# Changing an antibody's side chains against a Comamonas DUF2917 protein

The target is a DUF2917 domain-containing protein from Comamonas: MPLQAAGTVQALRIPKGRMAVLECQQGLLWLTQQDLLNDRFAEAGQRLHCPGPARLYLGAQGQAPALVRWVLLPPGSSTPA

The starting antibody Fv, numbered sequentially along each chain, is: VH: EVQLVESGGGLIQPGGSLRLSCAASGLTSGNSLMSWVRQAPGKGLEWVSVILSRRFILYADSVKGRFTISRDNSKNTLYLQMNSLRAEDTAVYYCARSTLDSQSWGQGTLVTVSS VL: DIQMTQSPSSLSASVGDRVTITCQASQDVNDNLNWYQQKPGKAPKLLIYDATNLATGVPSRFSGSGSGTDFTFTISSLQPEDIATYYCQQINYPPFTFGQGTRLEIK

Folding the sequences together gives this model.
């Protein structure tokens, strides 16, 4: 999923009982989540784990676009803290 | 239940400025998505602006460079600073607060831009 | 910008009728689409979020379906209090545009 640089976002919804794993493949991924205070970031090769229910807003930090892929883990999966 | 009350609307000449406020009452925690939506008399809804975090602040093209959304979490208050107002900005301005499965809306405040 | 086109622009129906309103997006918005009700002189009210989910406190006669570019809003059995204008809004990619609205009247 290509993400445009600066000034725009892409929404991503995560269902209840699911976990998304997002991997930045290119650029710098920026992520904000509805109802949470802090933004999160991933460089190329880094991953972020986001449990549902959630609404994420994804963007590219800086002037270059980012490339991100994501998968929903099967229900009942969990990631150790 | 969160209740929202807008204020700051009124009659202003073109080129003027107004600051709208939207006070939230009720207990809120975390960072909620806050929006301004306007409706010109007899017309449909138009999205104006949204804020979720420092990096998530967006504007409609028609208001970019003239309007600034901000909020003060210590006061549970959302603001819209409107500069260089034009006749086409005449509308009722609503604030809205969104969680994952619900929204609260204010009653709206009327802004009239007329010579 | 993603344009949201509602059909019809207005309609009249009788109490008890099934009412269907459609919303078409100019680009794929996945399931990131909300439906709102606005009664005269009042603020909008969220009815359906994320295309299919009923908002808290909303009667079960309201429903939504679809994904991608084609969305449907349904009132299964029209009630007198459902006289309003209905709007869709995409929340997938800014600007978060509304449809032009559908005015619903009771015969």

All structures here are modelled, and every effect on binding is a prediction drawn from them rather than a measurement.

## Step 1: heavy S32E/light D50Y

The predicted affinity conferred by heavy S32E/light D50Y trails that of the incumbent, the starting design. Heavy Ser32, in CDR-H1, only grazes target Asp35, while light Asp50, in CDR-L2, forms salt bridges with target Arg13 and Arg55. The variant cannot be placed reliably on the target. Losing the charge pairing is a plausible cause, as is bringing glutamate near an aspartate, but this step cannot separate them.

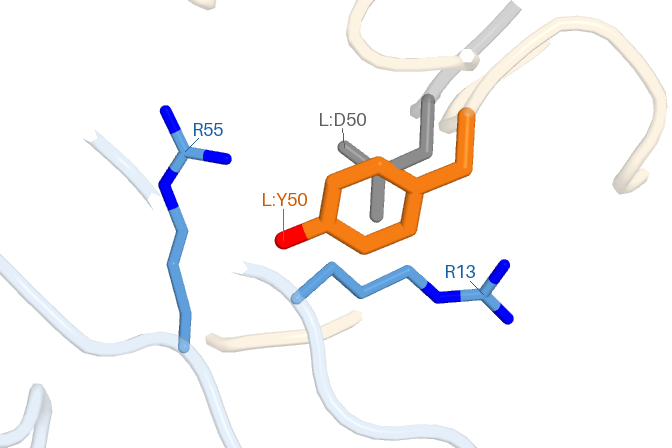
Light D50Y is shown with target Arg13 and Arg55, with the old side chain gray, the new one orange and target residues blue. Only one of the repeated predictions is pictured each time, with dashes for its possible hydrogen bonds; a bond that most other predictions lack is treated as absent in the text.

## Step 2: heavy L33Y/S53T

Checked in silico, heavy L33Y/S53T looks like a large upgrade in predicted binding, and it becomes the incumbent. In CDR-H1, Leu33 rests against target Tyr57. Tyr33 reaches further, adding contact with target Gln33, Gln34 and Arg55 and hydrogen bonding to target Thr32 and the Gln34 backbone. In CDR-H2, Thr53 keeps serine's hydrogen bond to target Asp39 and also nestles against that residue and target Thr32. Both substitutions add bulk while offering a hydroxyl, which seems to suit this partly polar surface, so they share the credit.

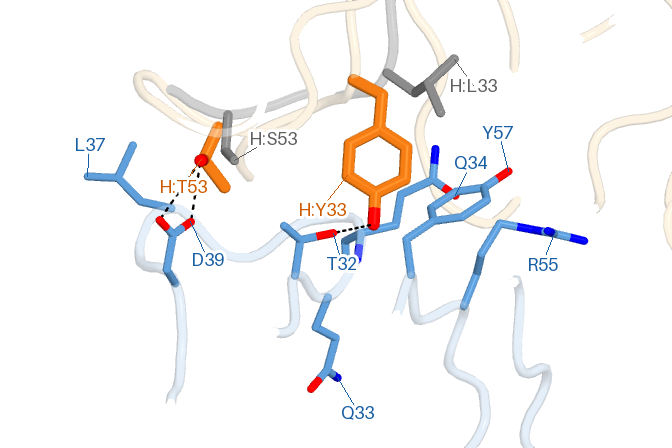
Heavy L33Y/S53T is shown with target Thr32, Gln33, Gln34, Asp39, Arg55 and Tyr57.

## Step 3: light I91V

Introduced into the incumbent, light I91V produces a predicted loss in binding and is set aside. Ile91, in CDR-L3, leans on target Arg55 and hydrogen bonds through its backbone to target Tyr57. Valine keeps the backbone bond but loses the arginine contact. Being one carbon shorter, it probably leaves that side chain less well covered.

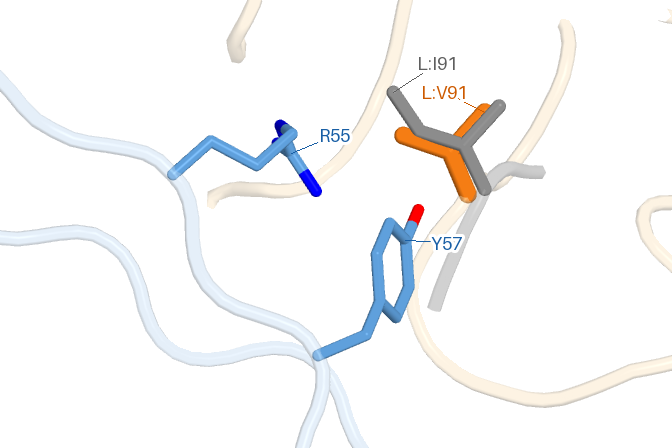
Light I91V is shown with target Arg55 and Tyr57.

## Step 4: heavy Y33H/R55E

Introducing heavy Y33H/R55E is expected to lower binding, so the incumbent stays. His33 still meets target Gln34 and Tyr57, but it lacks tyrosine's hydrogen bonds and its reach to target Gln33 and Arg55. In CDR-H2, heavy Arg55 lies against target Trp30, which glutamate hardly reaches. Heavy Thr53 also loses its bond to target Asp39. Either shorter side chain could account for the decline.

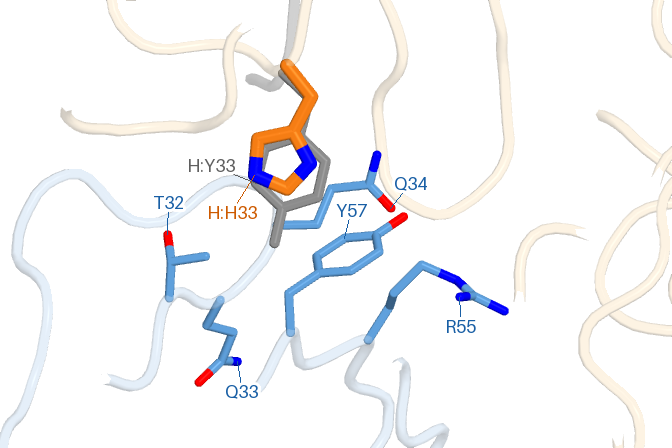
Heavy Y33H is shown with target Thr32, Gln33, Gln34, Arg55 and Tyr57.

## Step 5: light Y93K

With light Y93K included, the binder is predicted to track the incumbent closely, and the substitution is not adopted here. Tyr93, in CDR-L3, sits against target Thr8, whereas lysine settles against target Gln10. One modest contact replaces another, suggesting that this position does not need an aromatic ring.

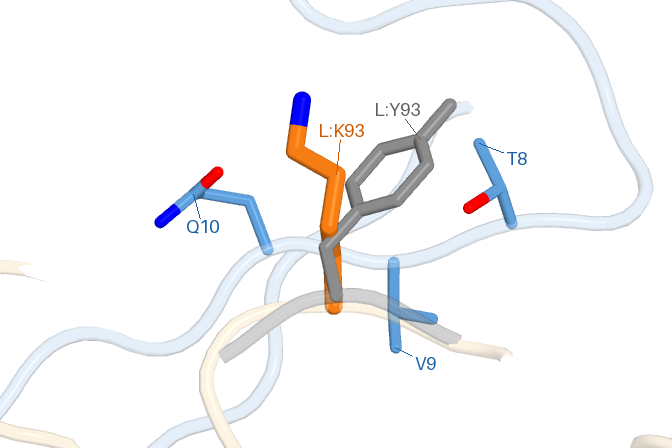
Light Y93K is shown with target Thr8, Val9 and Gln10.

## Step 6: heavy L52N/R54D

The computed affinity conferred by heavy L52N/R54D roughly equals that of the incumbent, which is retained. In CDR-H2, Leu52 contacts target Thr32 and Tyr57, while asparagine instead hydrogen bonds to target Thr32 and the Gln33 backbone. Neither arginine nor aspartate at heavy position 54 makes a lasting contact. Neighbouring residues gain some interactions and lose others, including the bond from heavy Tyr33 to target Thr32, so the new polar contacts may simply offset what is given up.

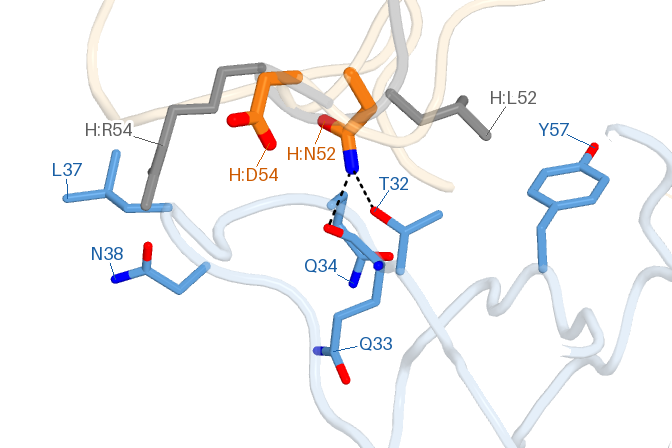
Heavy L52N/R54D is shown with target Thr32, Gln33, Leu37, Asn38 and Tyr57.

## Step 7: heavy L100R/light N92P

Checked in silico, heavy L100R/light N92P looks like a large downgrade in predicted binding and is dropped. Heavy Leu100, in CDR-H3, fits against target Pro53, Ala54 and Arg55, and its backbone bonds to target Asp35. Light Asn92, in CDR-L3, hydrogen bonds to target Gln10 and pairs backbone to backbone with target Ala11.

The variant has no dependable modelled placement, and either substitution could be responsible. Arginine would bring positive charge beside target Arg55, while proline lacks a backbone NH and restricts the loop's shape.

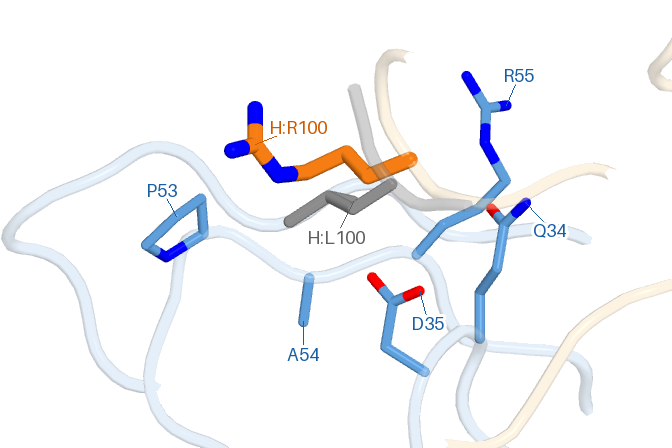
Heavy L100R is shown with target Asp35, Pro53, Ala54 and Arg55.

## Step 8: heavy F56M

Introduced into the incumbent, heavy F56M produces a predicted gain in binding and is carried forward. Both phenylalanine and methionine at this CDR-H2 position contact target Val9, Trp30 and Thr32. Elsewhere, heavy Arg54 picks up target Leu37, while heavy Asn31 and Leu52 each give up an interaction. These contacts do not clearly explain the gain, although a flexible hydrophobic chain may fit the patch more comfortably than a rigid ring.

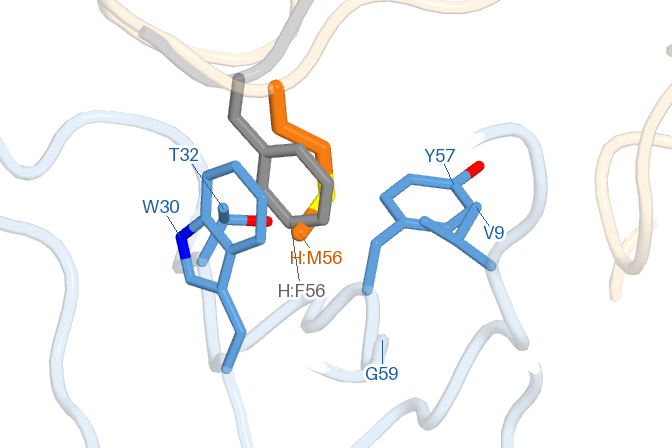
Heavy F56M is shown with target Val9, Trp30 and Thr32.

## Step 9: light Y93K/P94N

Introducing light Y93K/P94N is expected to raise binding, and this variant becomes the incumbent. Lys93 keeps tyrosine's contact with target Thr8 but not the hydrogen bond it now has there. Next along CDR-L3, Pro94 rests on target Val9, whereas Asn94 touches target Thr8 and hydrogen bonds to the backbone of target Gly7 and Val9. An amide suits such exposed backbone groups. Since Y93K alone was neutral in step 5, asparagine is the likelier contributor, though that comparison predates heavy F56M and P94N is never tested alone.

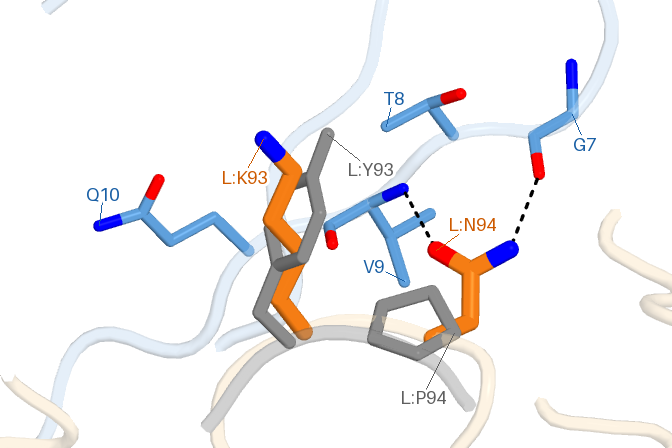
Light Y93K/P94N is shown with target Gly7, Thr8, Val9 and Gln10.

## Step 10: light N32D

With light N32D included, the binder is predicted to perform much like the incumbent, so asparagine stays. In CDR-L1, its hydrogen bond to target Arg55 becomes a salt bridge, while light Asp31 loses its close fit against target Arg13. Light Asp50 already pairs with target Arg55, so another carboxylate may add too little to repay the cost of shedding water.

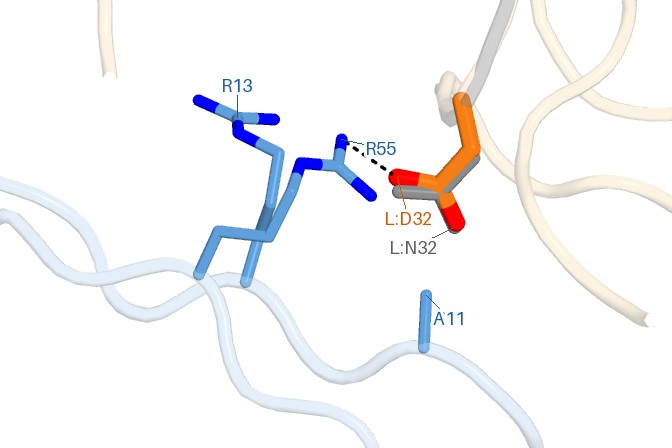
Light N32D is shown with target Ala11, Arg13 and Arg55.

## Step 11: light V29I

The predicted affinity conferred by light V29I is about level with that of the incumbent, and valine is kept. Neither side chain at this CDR-L1 position makes steady contact with the target, so the extra carbon appears to have nothing to offer the interface.

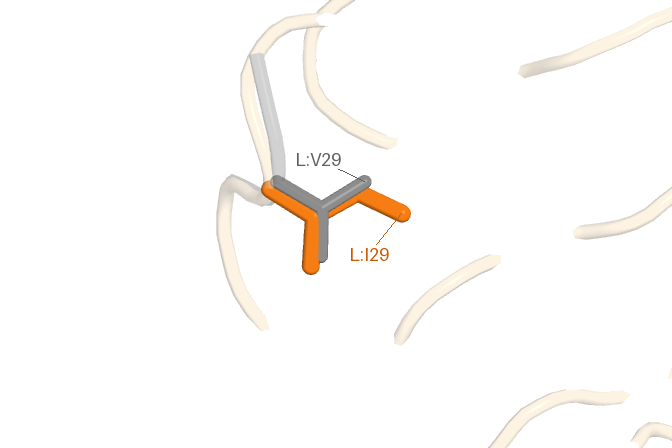
Light V29I is shown, with no target residue close enough to draw.

## Step 12: heavy T99I/light N32R

Checked in silico, heavy T99I/light N32R looks like a major downgrade in predicted binding and is discarded. Heavy Thr99, in CDR-H3, bonds through its backbone to target Gln34, and light Asn32 bonds to target Arg55. No trustworthy arrangement emerges for the variant. Arginine at light position 32 would face a like charge, a credible problem where asparagine and aspartate both fit. Isoleucine could also disturb the heavy loop.

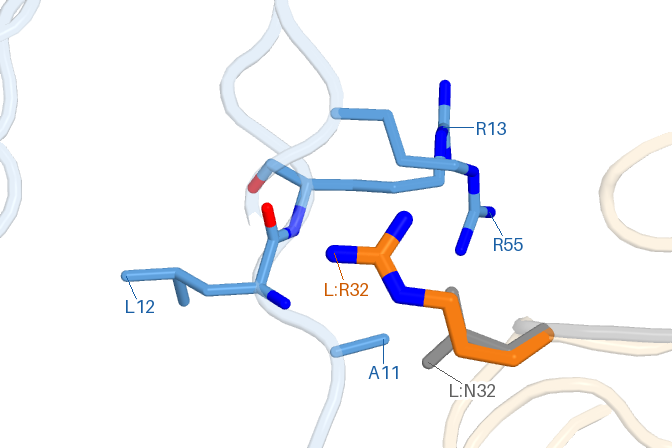
Light N32R, laid onto the earlier design's pose, is shown with target Ala11, Leu12, Arg13 and Arg55.

## Step 13: heavy S29D

Introduced into the incumbent, heavy S29D produces no appreciable change in predicted binding and is not kept. Neither residue at this CDR-H1 position engages the target consistently. Nearby, heavy Asn31 moves its hydrogen bond from the backbone of target Leu36 to that of Asp35, apparently an even exchange.

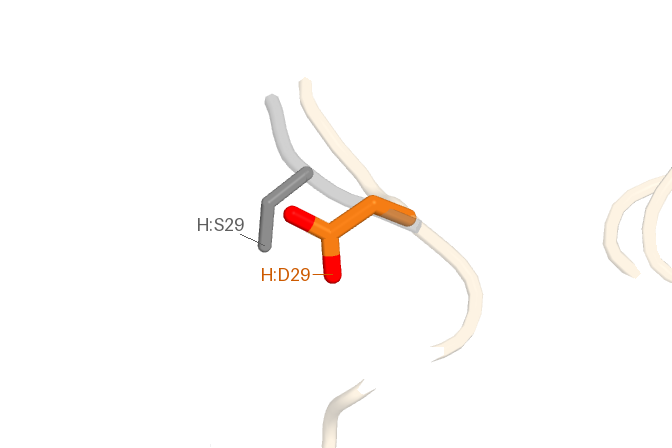
Heavy S29D is shown, with no target residue near enough to appear.

## Step 14: light D50Y/N94M

Introducing light D50Y/N94M is expected to lower binding sharply, leaving the incumbent in place. Tyr50 still touches target Arg13 but cannot form aspartate's salt bridges with it and target Arg55. Met94 contacts target Val9 and Tyr57 and has a backbone bond to Val9, but loses asparagine's hold on target Gly7 and Thr8. Both substitutions trade polar interactions for packing. Together with step 1, this casts suspicion on D50Y without isolating it.

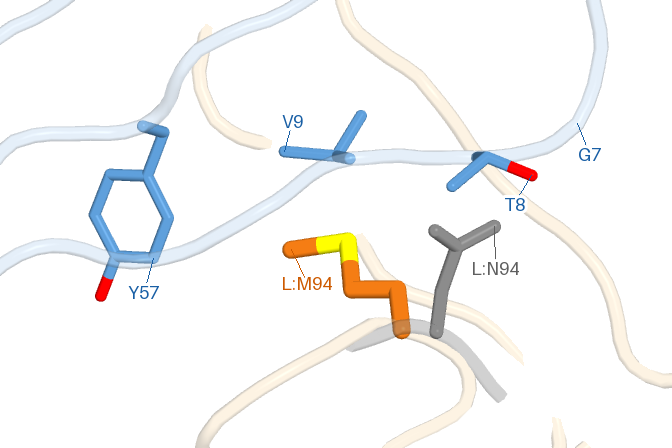
Light N94M is shown with target Gly7, Thr8, Val9 and Tyr57.

## Step 15: heavy Y33T/light N94L

With heavy Y33T/light N94L included, the binder is predicted to fall far behind the incumbent, which stands. Heavy Thr33 hydrogen bonds to target Gln34 but loses tyrosine's packing across target Gln33, Gln34 and Tyr57. Heavy Thr53 shifts toward that surface and lets go of target Asp39. Light Leu94, like methionine, engages target Val9 while abandoning Gly7 and Thr8. Either loss may matter, and both may contribute.

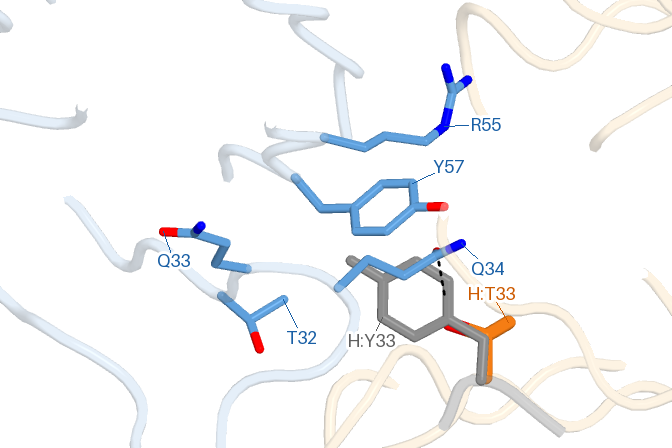
Heavy Y33T is shown with target Thr32, Gln33, Gln34, Arg55 and Tyr57.

## Step 16: heavy T53D

The predicted affinity conferred by heavy T53D trails far behind that of the incumbent, so threonine remains. Thr53 contacts target Thr32 and hydrogen bonds to target Asp39. Aspartate loses these interactions and presses its own negative charge against target Asp39. Repulsion in place of a hydrogen bond is the likely explanation, consistent with serine and threonine both bonding here.

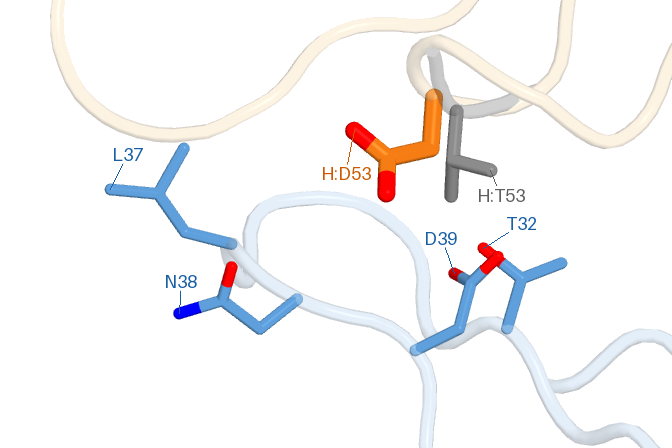
Heavy T53D is shown with target Thr32, Leu37, Asn38 and Asp39.

## Step 17: heavy L58G/T99L

Checked in silico, heavy L58G/T99L looks like a steep downgrade in predicted binding and is rejected. Leu58, in CDR-H2, covers target Gly7 and Val9, and glycine gives up that contact. Leu99 preserves the backbone bond to target Gln34, but neighbouring heavy Leu100 slips off target Pro53 and Ala54. A larger residue at heavy position 99 may distort CDR-H3, which would also fit step 12, although the missing leucine could equally explain this loss.

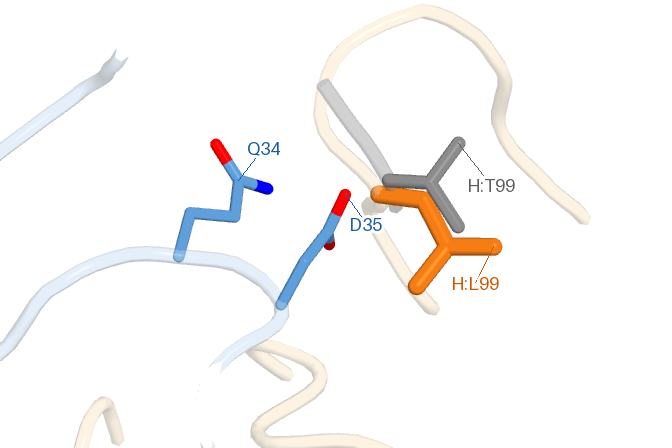
Heavy T99L is shown with target Gln34 and Asp35.

## The resulting design

The best design carries heavy L33Y/S53T/F56M and light Y93K/P94N. It is predicted to bind far better than the starting antibody, with a confidently modelled interface.

Its sequence is: VH: EVQLVESGGGLIQPGGSLRLSCAASGLTSGNSYMSWVRQAPGKGLEWVSVILTRRMILYADSVKGRFTISRDNSKNTLYLQMNSLRAEDTAVYYCARSTLDSQSWGQGTLVTVSS VL: DIQMTQSPSSLSASVGDRVTITCQASQDVNDNLNWYQQKPGKAPKLLIYDATNLATGVPSRFSGSGSGTDFTFTISSLQPEDIATYYCQQINKNPFTFGQGTRLEIK

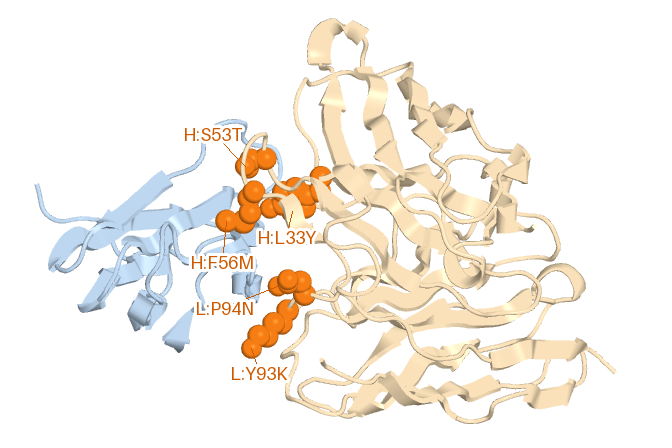
The whole final complex is shown with the target pale blue, the binder pale orange and side chains that differ from the start as orange spheres.

## What this target wants from a binder

On the heavy chain, the predictions favor a large aromatic with a hydroxyl at position 33, spanning target Gln33, Gln34 and Tyr57, and a small hydrogen bond donor at 53, facing target Asp39. Methionine is preferred to phenylalanine at 56, against target Val9, Trp30 and Thr32. Leu58, Thr99 and Leu100 appear worth preserving, though each was changed only alongside another residue.

On the light chain, they favor meeting target Arg13 and Arg55 with Asp50, asparagine or aspartate at 32, and the full length of Ile91. CDR-L3 seems best served by keeping Asn92 paired with the backbone of target Ala11 and placing an amide at 94 to reach the backbone of target Gly7 and Val9. Light position 93 and position 29 of either chain tolerate the substitutions tried.

The clearest things to avoid are a negative charge beside target Asp39 and shortening light Ile91 to valine. Paired substitutions also argue, less directly, against arginine near target Arg55, removing the light Asp50 charge, shrinking heavy Tyr33, proline at light 92 and hydrophobic replacements for light Asn94.